Side-chain substitutions in a nanobody directed at a DUF2185 protein

The starting design was a 125-residue nanobody modelled against a DUF2185 domain-containing protein from the PVC group of bacteria. The structures and binding effects described here came from computation, not measurement. Residues are numbered sequentially along each chain, without an antibody numbering scheme.

Target sequence: MAIAPLKPDLPNPWPFDQPPNCAVFTTVHVMRQGKAITHIFHDEDDHGWQFHYPGAKTTSDLMIVALKEIYFHDPTVIEVADLLPGWKAVRSNVGAPWKREKNEPDSPQSTLSQS

Starting design: EVQLVESGGGLVQPGGSLRLSCAASGVDLSGYNAGWFRQAPGKGREFVATHRIIRKGTRTNYADSVKGRFTISRDNAGNSVYLQMNSLRAEDTAVYYCLFFRPRYDSGAEEYFYWGQGTQVTVSS

Modelled complex:
Amino acid sequence: MAIAPLKPDLPNPWPFDQPPNCAVFTTVHVMRQGKAITHIFHDEDDHGWQFHYPGAKTTSDLMIVALKEIYFHDPTVIEVADLLPGWKAVRSNVGAPWKREKNEPDSPQSTLSQS
Amino acid sequence: EVQLVESGGGLVQPGGSLRLSCAASGVDLSGYNAGWFRQAPGKGREFVATHRIIRKGTRTNYADSVKGRFTISRDNAGNSVYLQMNSLRAEDTAVYYCLFFRPRYDSGAEEYFYWGQGTQVTVSS
Repeated sequence: MAIAPLKPDLPNPWPFDQPPNCAVFTTVHVMRQGKAITHIFHDEDDHGWQFHYPGAKTTSDLMIVALKEIYFHDPTVIEVADLLPGWKAVRSNVGAPWKREKNEPDSPQSTLSQS
Repeated sequence: EVQLVESGGGLVQPGGSLRLSCAASGVDLSGYNAGWFRQAPGKGREFVATHRIIRKGTRTNYADSVKGRFTISRDNAGNSVYLQMNSLRAEDTAVYYCLFFRPRYDSGAEEYFYWGQGTQVTVSS
């Protein structure tokens, strides 16, 4: 059947609380190495978004891209575009249901990067 | 017109130090997050450091390869961000780019990324 578009149209209305050109964090594993987005964070402190594969080994793997590029890469992220600030969404793989949980400030995951 | 201009690069021996500066014009950086990335020949841009403004103050992040050797800092009055680079190694050789970005929408501006022009750092005996 038809190959999925490389660059699909953006949803209208746009479902995230940040605009399509907003800067978000992701990793080389997701964007360059074909790993699925399985962990999404909506940060309370700056309302930012992060899109991860949990096998990231170092902070050297961080990337910053526009939010629309995440959507072009994996359109299924819109399933959790209504994720509240301070929450995370986790799934086992693409196609699995998302589980939403409050992202506790003191958990190791909530402190992925420290000063 | 927004311009970000890096300076402070150059040739240095292993173990030496450099201080990179990134000065902005045409935009007020006090509301932006800052970062440094680097690119060695034939490689993609690699994350080095970020300095983010968050509700409880600021948060810095470093690549593991530079942690403990490099320090990012900000001077809002001078509309600038810095990268202090100590204990330099040959593998730190790259063009260093500053980046300013916003993780949230809080203005009428449409631009969420500004990249600098780059400054060369060469660590060689």

The nanobody's third binding loop, CDR3, lay across the target's strands, with Leu99, Phe101 and Phe113 covering a hydrophobic patch that included target Ala23, Phe25 and Ile64. Binder Tyr105 and Tyr112 rested against the target loop around Pro19. CDR2 faced an acidic loop, where binder Arg52 formed a salt bridge with target Asp46. The framework also took part, with binder Phe37 on target Ile64 and binder Phe47 against target Thr59, Ser60 and Leu62. Each trial began from the working design, the best obtained up to that point.

The first trial changed arginine 59 to leucine in CDR2, after which the nanobody was predicted to bind about as tightly as the working design. The arginine had only grazed target Asp45, whereas the leucine lay against Leu112 and Gln114 in the target's tail. Binder Arg52 gained a hydrogen bond to that tail, but binder Phe47 lost contact with target Ser60. The exchanges apparently balanced, and the substitution was not kept.

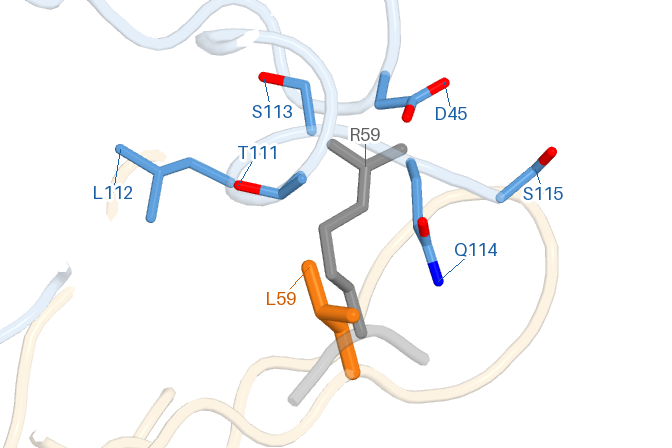
Arginine 59 to leucine near target Asp45, Leu112 and Gln114, with the old side chain in gray, the new one in orange and target residues in blue. These views use one predicted model apiece and draw its polar contacts as dashes; the discussion ignores those that don't recur across predictions.

Trial 2 combined leucine 99 to phenylalanine with arginine 104 to leucine, which rendered the binder far less potent in the prediction. These CDR3 residues had rested on target Ile64 and His47, respectively, but the variant could not be placed reliably. A larger ring may have crowded Ile64, or leucine may have suited the polar loop poorly. The pair was discarded.

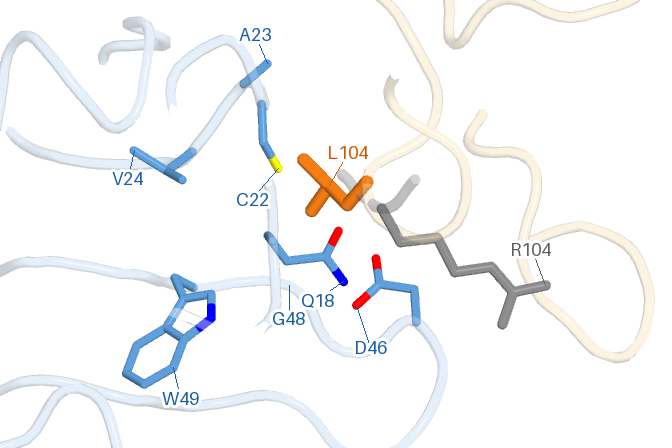
Arginine 104 to leucine, with target Gln18, Cys22 and Asp46 among the residues drawn.

In terms of predicted binding, threonine 50 to aspartate with arginine 102 to aspartate, in trial 3, was a long step backward. The original residues had made only glancing contact with target Ile64 and Ala23, and no dependable complex emerged for the variant. Added negative charge plausibly suited neither the hydrophobic patch nor the acidic loop beside it.

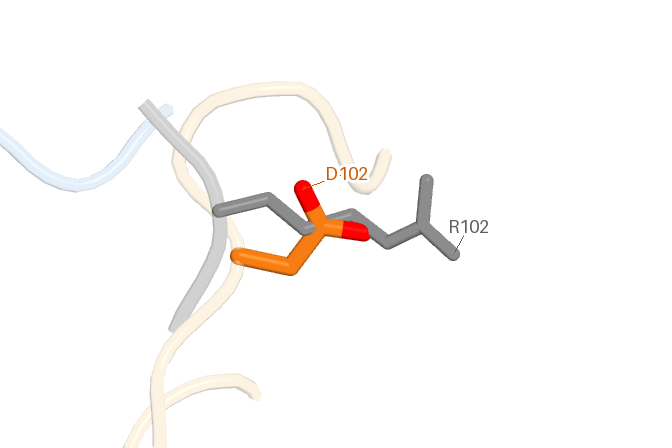
Arginine 102 to aspartate, with no target residue close enough to be drawn.

Trial 4 changed threonine 58 to isoleucine and phenylalanine 113 to tyrosine. By the model's reckoning this variant was a weaker binder, and its position on the target was uncertain. Binder Thr58 had made no lasting contact, while Phe113 had covered target Ala23, Ile64, Val65 and Ala66. A hydroxyl group may have been unwelcome on that nonpolar surface, although neither substitution was tested alone.

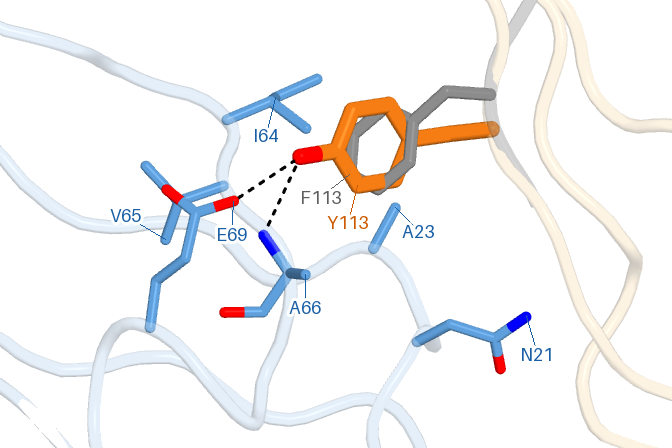
Phenylalanine 113 to tyrosine beside target Ala23, Ile64, Val65 and Ala66.

Following arginine 102 to histidine and arginine 104 to histidine in trial 5, the nanobody was expected to bind more tightly. Position 102 lost its faint contact with target Ala23. At 104, where arginine had leaned on target His47, histidine settled against target Asp46 and hydrogen-bonded to its backbone. Binder Arg52 and Arg59 also gained hydrogen bonds to the backbone of the target's tail. The compact, polar ring may have fitted the acidic loop better, but the credit belonged to the pair, which entered the working design.

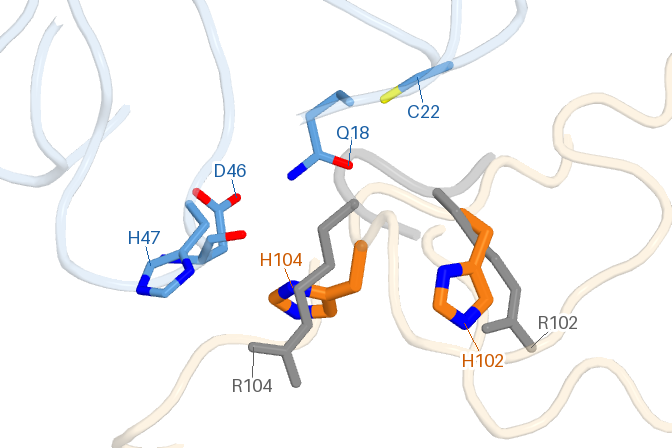
Arginines 102 and 104 to histidine near target Gln18, Cys22, Asp46 and His47.

Trial 6 paired isoleucine 54 to asparagine with arginine 59 to leucine, leaving the binder far less potent by prediction and without a credible docked position. Binder Ile54 had rested on target Asp45. Binder Arg59 by now formed a salt bridge with that aspartate and a hydrogen bond to the backbone of target Ser113. Leucine 59 had been harmless in the first trial, which cast some suspicion on the asparagine, though the surroundings had since changed.

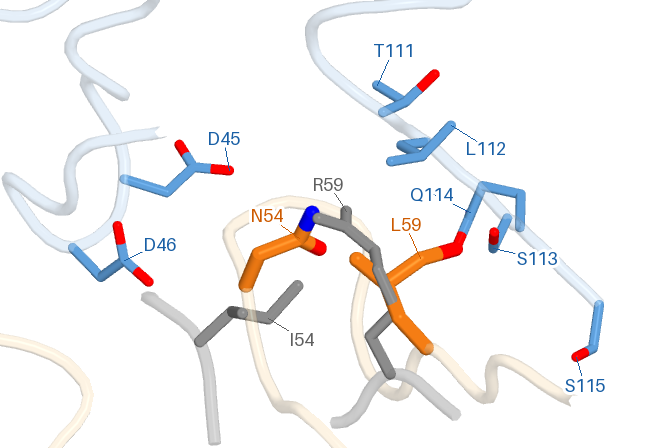
Isoleucine 54 to asparagine and arginine 59 to leucine, with target Asp45, Asp46 and tail residues 111 to 115.

For predicted binding, trial 7, isoleucine 54 to serine with phenylalanine 113 to methionine, was a step backward. The serine still touched target Asp45. The methionine held target Ile64 and Val65 but gave up Cys22, Ala23 and Ala66, so the flexible chain seemed to cover the patch less well. A new salt bridge between binder Arg52 and target Asp43 did not rescue the variant.

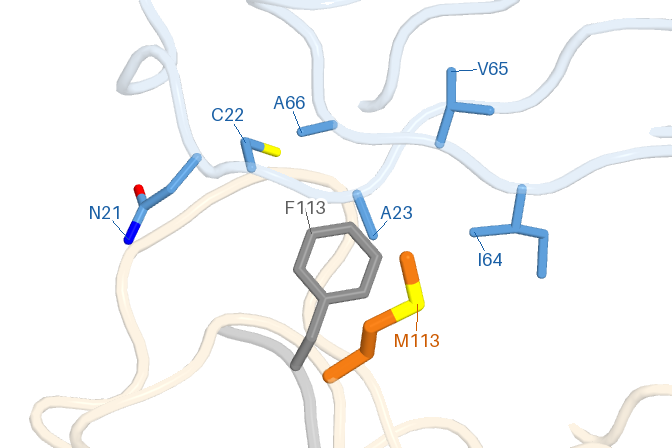
Phenylalanine 113 to methionine near target Cys22, Ala23, Ile64, Val65 and Ala66.

Trial 8 introduced arginine 52 to phenylalanine and leucine 99 to arginine, and the model judged the variant a much weaker binder. No reliable arrangement was found. Binder Arg52 had lain on target Phe25 while pairing with Asp46 and bonding to the backbone of Leu112, and phenylalanine could supply neither polar interaction. Arginine at 99, meanwhile, put a charge where leucine had met target Ile64. Either change could have been costly.

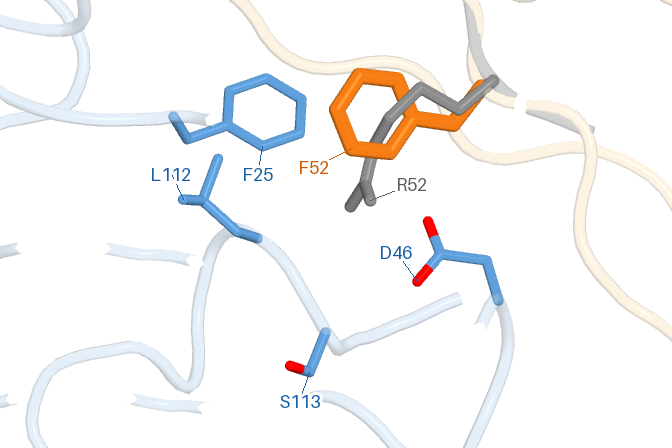
Arginine 52 to phenylalanine, laid onto the earlier design's pose, with target Phe25, Asp46, Leu112 and Ser113.

After arginine 52 to glutamate and phenylalanine 101 to asparagine in trial 9, the nanobody was predicted to bind far less tightly. This variant also lacked a trustworthy pose. Glutamate would be expected to repel target Asp46, the arginine's former partner, and the small polar asparagine could hardly replace a ring spanning target Ala23, Phe25 and Ile64.

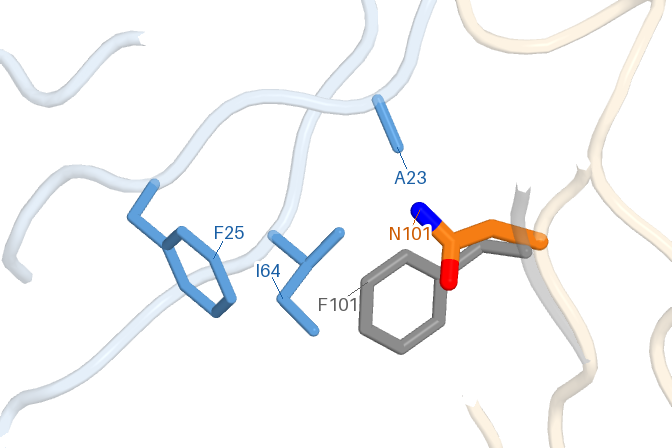
Phenylalanine 101 to asparagine, laid onto the earlier design's pose, with target Ala23, Phe25 and Ile64.

In trial 10, isoleucine 54 to lysine with arginine 59 to serine lowered the binder's computed potency. Despite its complementary charge, the lysine scarcely reached target Asp45, and the serine kept none of the arginine's contacts with that residue or the tail. Binder Arg55 also lost a salt bridge with target Glu44. A positive charge near the acidic loop was evidently not enough in itself.

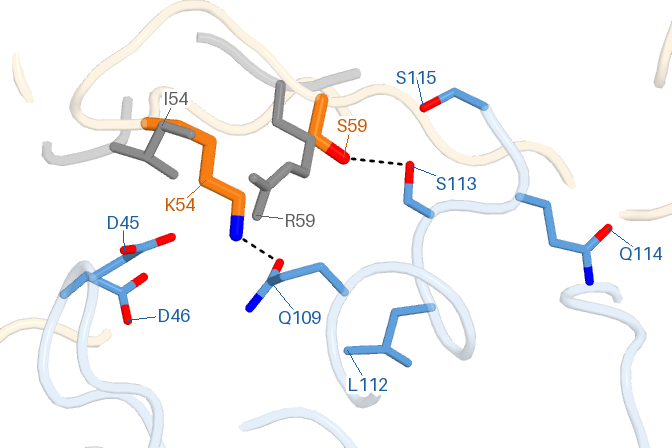
Isoleucine 54 to lysine and arginine 59 to serine, with target Asp45, Asp46 and tail residues including Ser113.

Trial 11 changed arginine 52 to valine and histidine 104 back to arginine, a large setback in predicted binding. The valine merely brushed target Phe25 and Gln109, with no salt bridge to Asp46. The restored arginine only skimmed target Gln18, Pro19 and Cys22, forfeiting the histidine's hydrogen bond. Both holds on target Asp46 were thus removed together, a likely reason for the size of the loss.

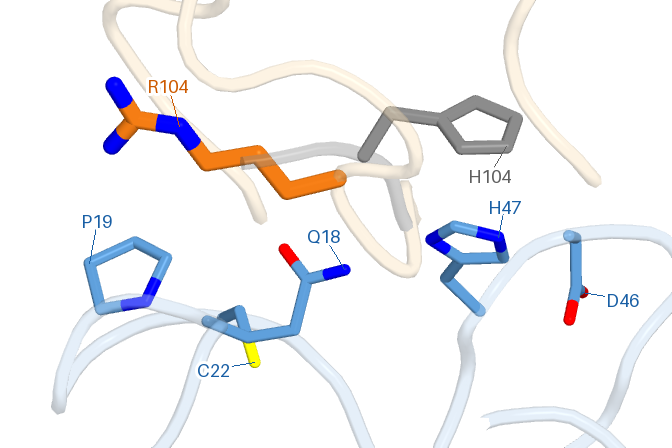
Histidine 104 to arginine near target Gln18, Pro19, Cys22, Asp46 and His47.

Trial 12 joined arginine 59 to leucine with proline 103 to leucine, giving what the model reckoned a stronger binder. Leu59 made no persistent contact. However, where the proline had only approached target Asp46, Leu103 lay on target Ala23 and Phe25. Binder His102 gained a backbone-to-backbone hydrogen bond with target Ala23, and binder Arg52 a salt bridge with target Asp43. Fuller coverage of the hydrophobic patch by a less constrained loop was a plausible explanation, although Leu103 was not tested alone. Both substitutions were carried forward.

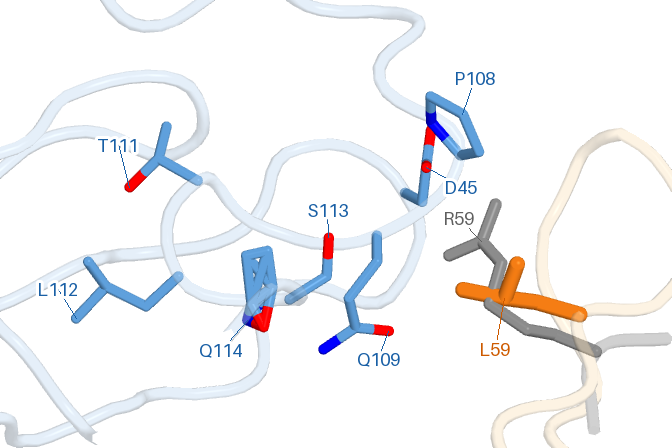
Arginine 59 to leucine, with target Asp45 and tail residues including Leu112, Ser113 and Gln114.

With histidine 102 to asparagine and leucine 103 to glycine in trial 13, the nanobody was expected to bind less tightly. The backbone hydrogen bond to target Ala23 disappeared, as did the leucine's contacts with Ala23 and Phe25. Glycine made a backbone hydrogen bond to target Gln18, but that apparently could not compensate for the lost packing and a more flexible loop.

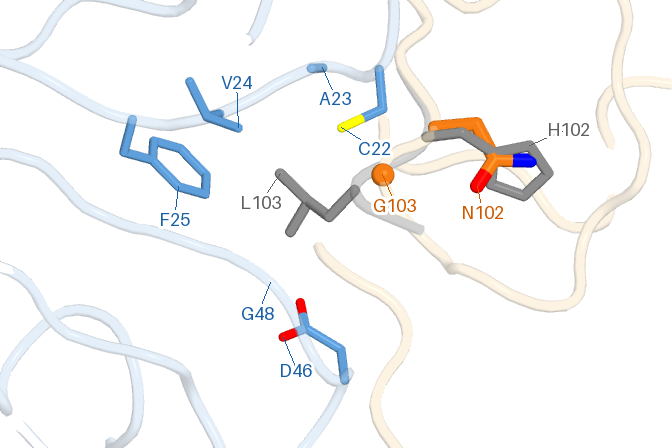
Histidine 102 to asparagine and leucine 103 to glycine near target Cys22, Ala23, Phe25 and Asp46.

In trial 14, lysine 56 to arginine with tyrosine 112 to methionine left the predicted potency about equal to that of the working design. Binder position 56 went from no stable contact to a slight touch on target Asp45. The methionine retained target Asn21 and Cys22 but lost Pro19, suggesting that an aromatic ring was not essential there. Neither substitution was retained.

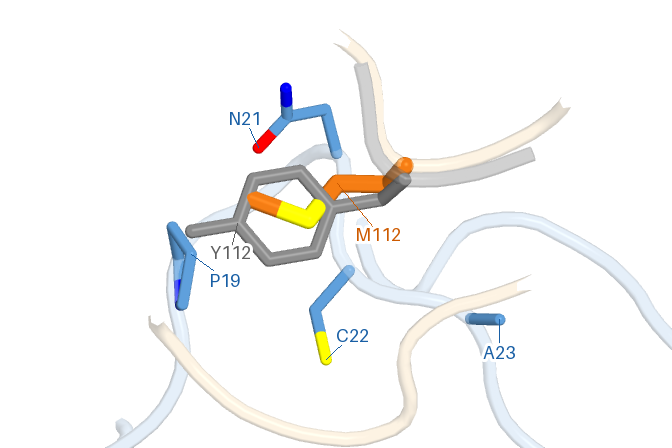
Tyrosine 112 to methionine beside target Pro19, Asn21, Cys22 and Ala23.

Phenylalanine 101 to tyrosine, in trial 15, was neither a gain nor a loss in computed binding. The new ring covered the same target residues, Ala23, Phe25 and Ile64, although binder Arg52 lost its salt bridge with target Asp43. The hydroxyl appeared to be tolerated without adding anything, and phenylalanine stayed.

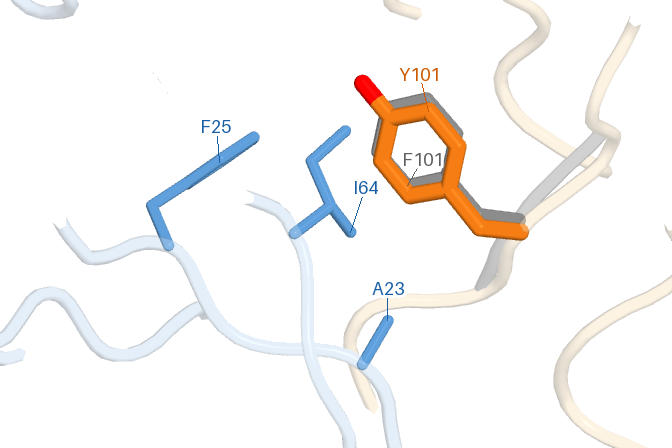
Phenylalanine 101 to tyrosine against target Ala23, Phe25 and Ile64.

Trial 16 changed tyrosine 105 to leucine and tyrosine 112 to lysine. The model rated this a far weaker binder and could not dock it convincingly. Both tyrosines had rested on target Pro19, and Tyr105 had also made a backbone hydrogen bond to target Gln18. Aromatic rings stack well on proline, and losing both may have released this side of the interface. The charge introduced at 112 was another possible cause.

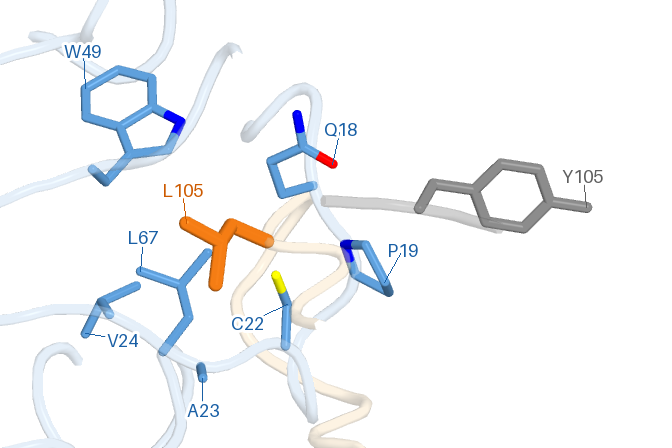
Tyrosine 105 to leucine, laid onto the earlier design's pose, with target residues including Gln18, Pro19 and Cys22.

Following phenylalanine 113 to isoleucine in trial 17, the nanobody was predicted to bind more tightly. The isoleucine kept target Ala23, Val65 and Ala66 while giving up Cys22 and Ile64. Binder Leu103 now reached target Asp46, and binder Glu110 made a backbone hydrogen bond to target Asn21, although the contacts from binder Arg52 to target Asp43 and from binder Arg55 to target Asp45 lapsed. The contacts alone did not explain the gain, but a compact, branched side chain may have let CDR3 seat better. The substitution joined the working design.

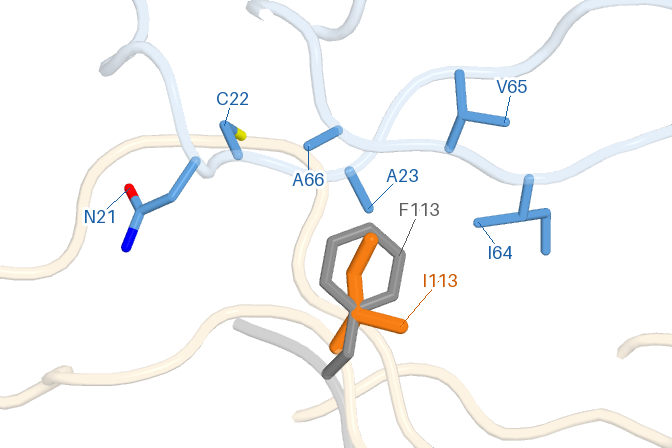
Phenylalanine 113 to isoleucine near target Ala23, Ile64, Val65 and Ala66.

Trial 18 tested lysine 56 to arginine alone, and the predicted potency remained about the same. Neither side chain engaged the target consistently, so exchanging one positive charge for another presumably mattered little. The lysine was left in place.

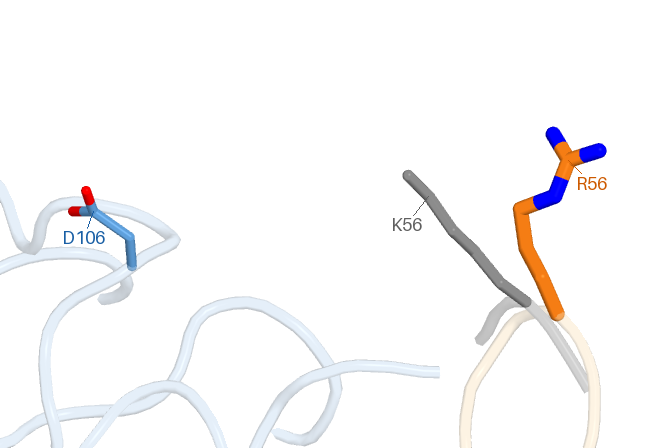
Lysine 56 to arginine, with target Asp106.

The best design overall was the one from trial 17, carrying Leu59, His102, Leu103, His104 and Ile113. It was predicted to bind far better than the starting design, and its interface was modelled with confidence. In that structure binder Leu59 lay against target Ser113 and Gln114, and binder Arg55 formed salt bridges with target Glu44 and Asp45, while His104 was no longer among the main contacts.

Final design: EVQLVESGGGLVQPGGSLRLSCAASGVDLSGYNAGWFRQAPGKGREFVATHRIIRKGTLTNYADSVKGRFTISRDNAGNSVYLQMNSLRAEDTAVYYCLFFHLHYDSGAEEYIYWGQGTQVTVSS

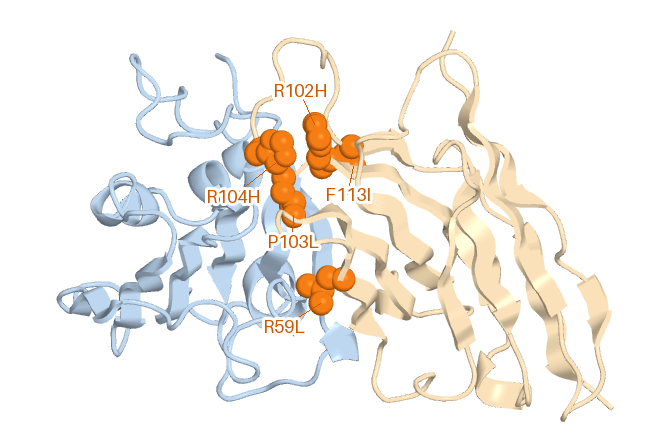
The whole final complex, with the target in pale blue, the binder in pale orange and the side chains that differ from the start as orange spheres.

For this target, the predictions favored nonpolar coverage of the patch around Ala23, Phe25 and Ile64 to Ala66. On the binder, that meant leucine at 99 and 103, phenylalanine or tyrosine at 101, and isoleucine in preference to phenylalanine at 113, supported by framework Phe37 and Phe47. At the target's acidic loop they favored binder Arg52 paired with target Asp46, with Arg55 nearby and histidines at 102 and 104. At target Pro19 they favored binder Tyr105, with tyrosine or methionine alongside at 112. Binder position 56 accepted lysine or arginine, and 59 arginine or leucine.

The changes to avoid were less certain, because they came in pairs. The predictions went against variants that replaced binder Arg52 or Ile54, added acidic residues at 50 and 102, placed polar or charged side chains on the hydrophobic patch apart from tyrosine at 101, or removed both tyrosines beside the target's Pro19.